Side-chain changes in a nanobody directed at Vibrio TilS

A tryptophan on a strand, flanked by apolar and charged side chains, marked the chosen site on Vibrio tRNA lysidine(34) synthetase (TilS), represented here by what may be a single domain. All structures and binding outcomes below were computed, and none was measured.

Target sequence: RAIQTDTALLLPEQLGELTLSTNSEQATIAMPPHPELLRVTFNPEGLSAHPTTRNHSRKLKKLFQEYNVPSWLRRQIPILMYQDQVVAVGDLFVDQAFSGQDCELIWRKSL

Starting nanobody: DVQLQESGGGSVQAGGSLTLSCTASGLDSRLTITGWYRQAPGKERELIATIFSRGTTFYKDSVQGRFIITRDNTGDNTKSTVTLQMNRLKPEDTAVYYCNTLNVLTLENTWGQGTRVTVSS

Here is the predicted structure of the unmutated complex.
């Protein structure tokens, strides 16, 4: 599920649209060297991330518990990936390794 | 500190509607996830509807299509009102309903006092 900058990616199952915006008033993500490798997944299994507000990397399962995301909701949250690394998880956080001022991940669930 | 005031509970016959309100202050609404939970007698408290910091909403299957969560923030983002519109109510919706806010930076939770909803057949 490839994503391109400034182009809305239509998500499945009425999950809305995801846009990686480079013209954002609140950019939070550093653009990786090869943005063509960015992908979106909904499968959190086996993934770890280090939110900018936390001291450690943690499994996404643990992070979802800390963000009050119950099991029935976890596979509905889009995860921005750069190769095998988590860049950002929906509206929840950006990974510390990809923190910056180049772009913002905007998730707009359908009306 | 975050302060929550819940209102809107009460009794209604099956098929009716109620609107619950949760007004929060002492927060930054841009950094807050708000959820409505309910606890029926003899059951565990469960999340049924949530609105994320940027406005994305999710619903548990048992209420999907019947309940609508919305949020209205003040211009300075220090207060917000989150509303749960409950339509086509069923006796199994009888519970105490709680509003919760989560600060996404600190991961601190604040809970409302609970408001009772009774749906009679």

Residues were numbered sequentially along each chain, not by an antibody scheme. Each candidate carried mutations in the binder and was compared with the template, the best design up to that point.

Arg54Tyr/Asn109Gln came out behind the starting design in the prediction. In CDR2, binder Arg54 had formed a salt bridge with target Glu104, whereas the uncharged tyrosine engaged only target Asp91. In CDR3, glutamine preserved the hydrogen bond to target Asn68. The lost charge pair was the likelier cause, although the mutations were not separated.

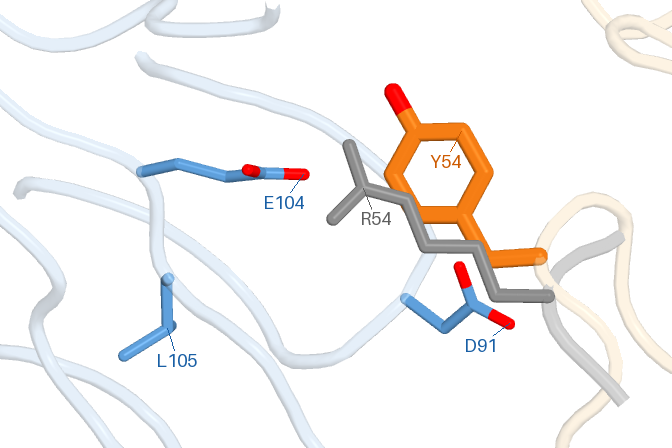
Arg54Tyr beside target Asp91, Glu104 and Leu105, with the old side chain in gray, the new one in orange and target residues in blue. Throughout, dashed lines are the polar contacts of just the one model drawn; the text follows the consensus of the predictions, so the two can differ.

Tyr59Phe/Leu102Glu ranked far lower and yielded no reliable bound arrangement. Binder Tyr59 had only grazed target Trp72, while Leu102 in CDR3 had rested against target Tyr67 and Asn68. Burying a carboxylate there could be costly, but neither mutation could be blamed individually.

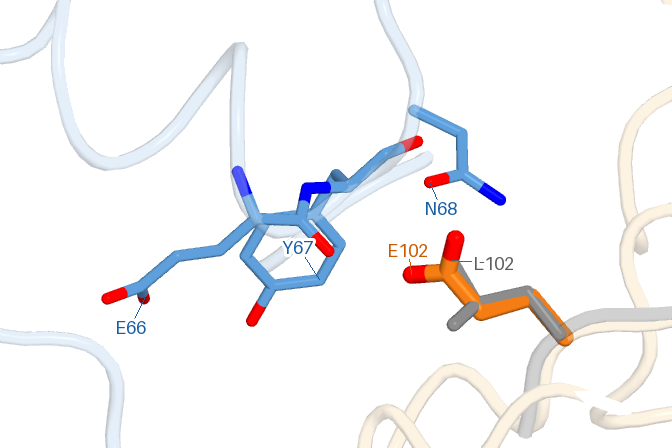
Leu102Glu, overlaid on the earlier design's pose, with target Glu66, Tyr67 and Asn68.

With Phe52Leu/Thr57Ile, both in CDR2, predicted binding was essentially unchanged, and the template was retained. Binder Phe52 had contacted target Leu73, Ile77, Asp91 and Leu92; the smaller leucine reached only Asp91. Binder Ile57 kept the backbone hydrogen bond to target Lys109 and added contact with target Leu111, so a loss and a gain may have cancelled.

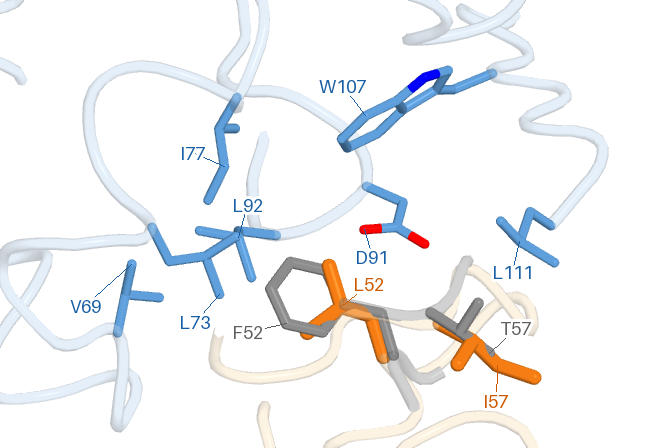
Phe52Leu/Thr57Ile with target Val69, Leu73, Ile77, Asp91, Leu92, Trp107 and Leu111.

Thr56Val was predicted to strengthen binding and became the template. This CDR2 threonine had hydrogen-bonded to target Asp91 and touched target Trp107 and Lys109. Valine, similar in shape but lacking the hydroxyl, lay against target Trp107 and Arg108. An apolar surface beside the indole ring apparently mattered more than the hydrogen bond.

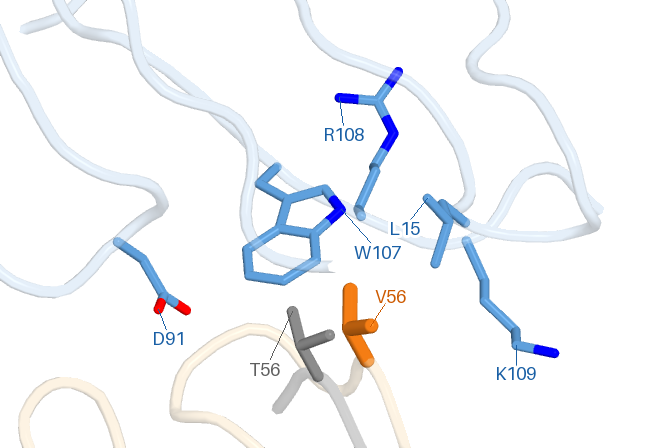
Thr56Val among target Leu15, Asp91, Trp107, Arg108 and Lys109.

Phe52Tyr was a much poorer predicted binder. Tyrosine kept contact with target Asp91 and Leu92 and reached Val69, but left Leu73, Ile77 and Trp107. Binder Leu47 also lost contact with target Trp72. The added hydroxyl probably fitted badly in this largely hydrophobic patch and displaced the ring.

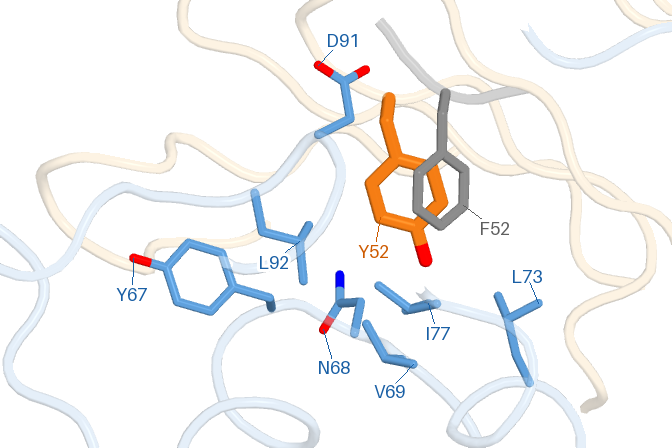
Phe52Tyr with target Tyr67, Asn68, Val69, Leu73, Ile77, Asp91 and Leu92.

Ile33Phe, in CDR1, ranked lower. The isoleucine had sat just within reach of target Tyr67 and Leu92, and the larger phenylalanine pressed against both as well as target Asp91. The added contacts did not explain the decline, though crowding of the aspartate was possible.

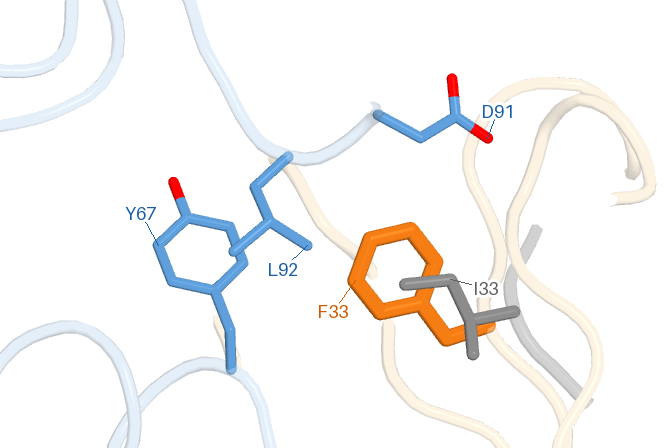
Ile33Phe near target Tyr67, Asp91 and Leu92.

Thr57Ile, this time alone and on the Val56 background, came out ahead in the prediction and was carried forward. Both side chains merely brushed target Lys109. However, binder Arg54 gave up its backbone hydrogen bond to target Asp91, settled against target Trp107 and Arg108, and formed a backbone-to-backbone hydrogen bond with Lys109. The benefit therefore seemed indirect, arising from a repositioned CDR2.

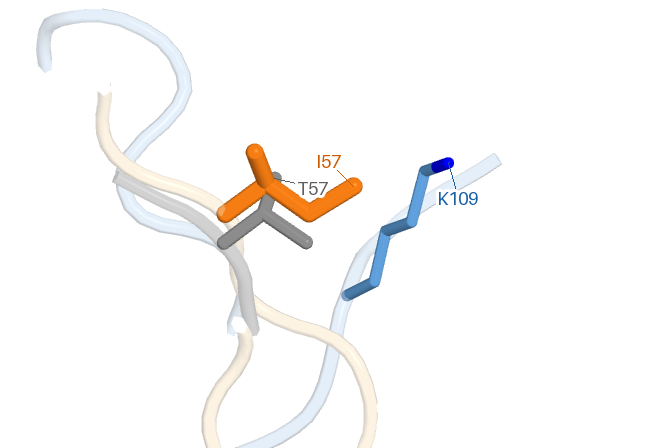
Thr57Ile next to target Lys109.

Leu107Ile, in CDR3, was predicted to weaken binding. Leucine had spanned target Arg54 and Tyr67, whereas isoleucine, which branches closer to the backbone, touched Glu66 and Tyr67. The binder's own Arg54 also returned to target Asp91 and lost its newly acquired contacts, suggesting that the shape change affected both loops.

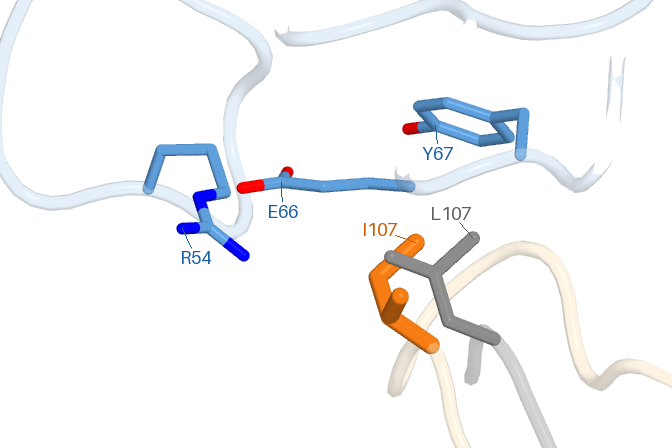
Leu107Ile with target Arg54, Glu66 and Tyr67.

Predicted binding was weaker for Leu107Lys. The lysine formed a salt bridge with target Glu66, but lost contact with target Tyr67 and brought a positive charge close to target Arg54 and Arg58. Repulsion and lost packing plausibly outweighed the new charge pair. Binder Phe52 and Arg54 also withdrew from target Trp107.

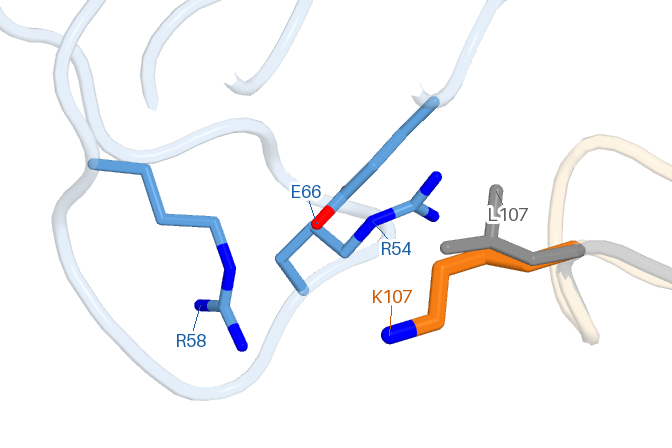
Leu107Lys with target Arg54, Arg58 and Glu66, the old binder being superimposed on the new pose.

Leu107Pro fell behind the template in the prediction. The compact proline ring still touched target Arg54 but no longer reached target Tyr67. Each replacement had thus lost one of these partners, suggesting that leucine was favored because it bridged them.

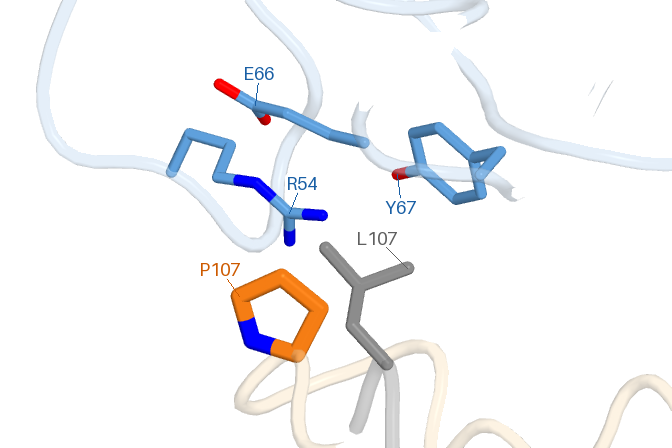
Leu107Pro beside target Arg54, Glu66 and Tyr67.

Arg54Leu was a poorer predicted binder. The binder's arginine had paired with target Glu104, lain along Trp107 and Arg108, and bonded to the Lys109 backbone. Leucine exchanged all of this for packing and a backbone hydrogen bond at target Asp91, presumably because it lacked both the reach and the charge.

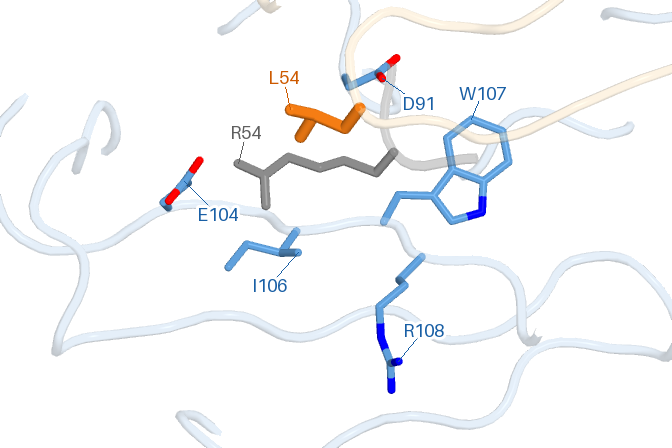
Arg54Leu with target Asp91, Glu104, Ile106, Trp107 and Arg108.

Arg54Asn ranked much lower. Asparagine also turned to target Asp91 and added a hydrogen bond to the target Trp107 backbone, but the salt bridge was gone and binder Ser53 lost its backbone bond to Asp91. A short, neutral polar group appeared to be no substitute for arginine.

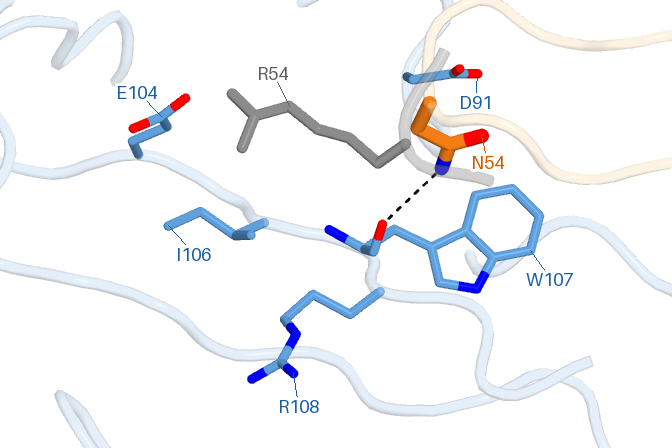
Arg54Asn amid target Asp91, Glu104, Ile106, Trp107 and Arg108.

For Arg54Leu/Leu105Gln, predicted binding was weaker. Binder Leu54 again contacted target Asp91 instead of Glu104. In CDR3, glutamine only skimmed target Thr53, as the leucine had. The outcome resembled that of Arg54Leu alone, with no sign of compensation from the glutamine.

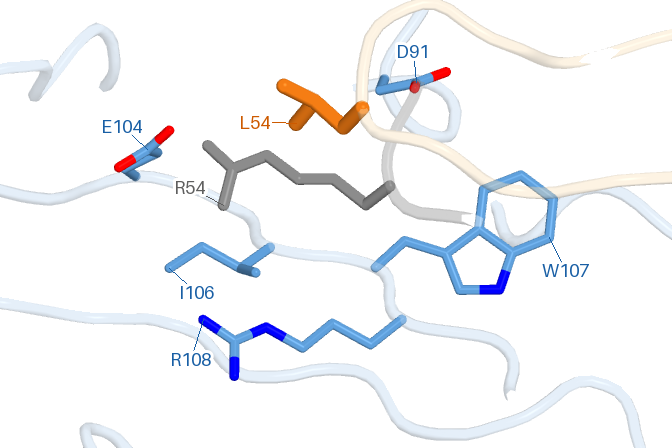
Arg54Leu in the double mutant, with target Asp91, Glu104, Ile106, Trp107 and Arg108.

Val56Ala came out behind in the prediction. Alanine still touched target Trp107 but traded Arg108 for Lys109, and binder Arg54 slipped away from those three target residues toward Asp91. Given the earlier threonine, position 56 seemed to need valine's bulk as well as its apolar character.

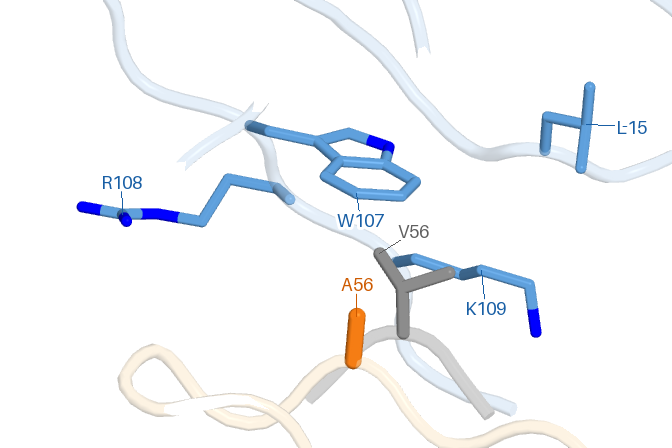
Val56Ala near target Leu15, Trp107, Arg108 and Lys109.

Arg54Tyr, now on its own, was predicted to weaken binding markedly. Tyrosine contacted target Asp91 and reproduced neither the Glu104 salt bridge nor the packing on target Trp107 and Arg108. Aliphatic, polar and aromatic replacements had all ranked lower, consistent with a preference for a long, positively charged side chain.

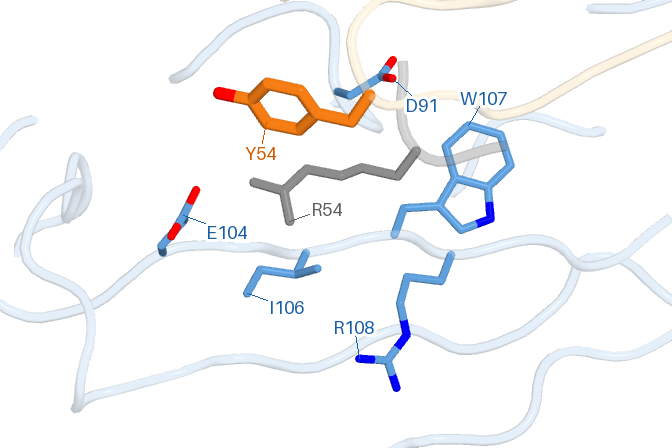
Arg54Tyr with target Asp91, Glu104, Ile106, Trp107 and Arg108.

Ser53Arg/Phe58Ile, both in CDR2, ranked higher and became the template. Binder Ser53 had hydrogen-bonded to target Asp91 through its backbone and side chain. Arginine kept the backbone bond, packed against the aspartate and bonded to its backbone. Binder Ile58 touched the same target residues as phenylalanine had: Leu15, Leu73, Gln76 and Trp107. Closer engagement of Asp91 or a better apolar fit could have helped, but neither mutation was tested alone.

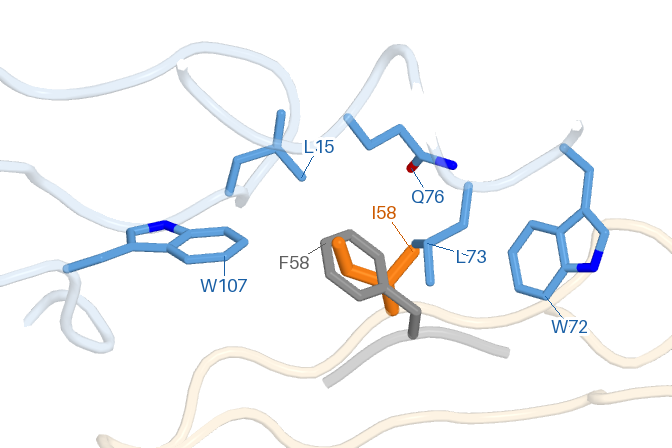
Phe58Ile among target Leu15, Trp72, Leu73, Gln76 and Trp107.

Arg30Tyr left the ranking about level and was not adopted. Neither side chain at this CDR1 position made a persistent contact with the target, which probably explained the tolerance.

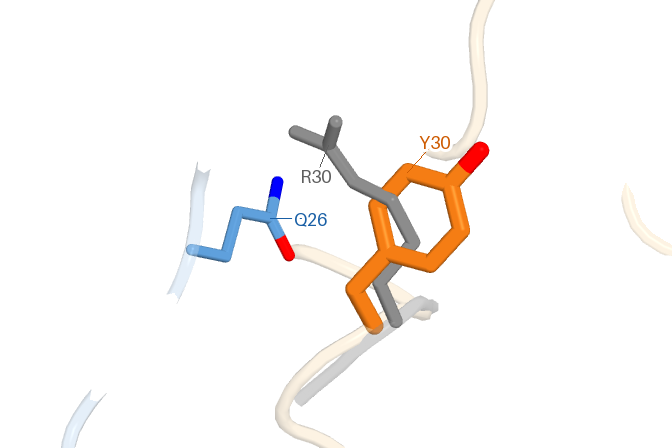
Arg30Tyr with target Gln26.

The best design overall was Ser53Arg/Thr56Val/Thr57Ile/Phe58Ile. It ranked far higher than the starting nanobody, and its interface was predicted with confidence.

Final nanobody: DVQLQESGGGSVQAGGSLTLSCTASGLDSRLTITGWYRQAPGKERELIATIFRRGVIIYKDSVQGRFIITRDNTGDNTKSTVTLQMNRLKPEDTAVYYCNTLNVLTLENTWGQGTRVTVSS

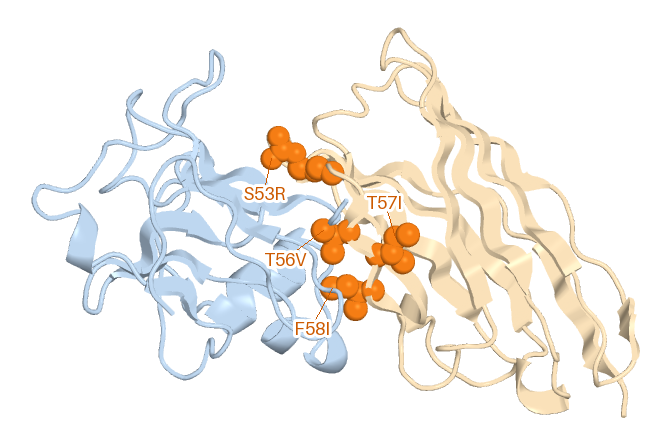
The whole final complex, with the target in pale blue, the binder in pale orange and side chains that differ from the start as orange spheres.

The predictions favored an interface centered on CDR2, with apolar side chains around target Trp107: phenylalanine at binder position 52, valine at 56 and isoleucine at 58, the last selected together with an arginine at 53 against target Asp91. They favored arginine at binder position 54, paired with target Glu104 despite the nearby positive charge of target Arg108, and isoleucine at 57, which seemed to help position it. In CDR3, leucine at 107 was preferred for spanning target Arg54 and Tyr67. The final model also retained binder Leu102 against target Tyr67, binder Asn100 and Asn109 bonded to target Asn68, and framework Leu47 and Lys60 against target Trp72, although none of these was varied alone.

The predictions disfavored a neutral residue at binder position 54, a hydroxyl at 52 or 56, a side chain as small as alanine at 56, phenylalanine at 33, and altered shape or positive charge at 107. Glutamate at 102 remained suspect, having been tried only in combination.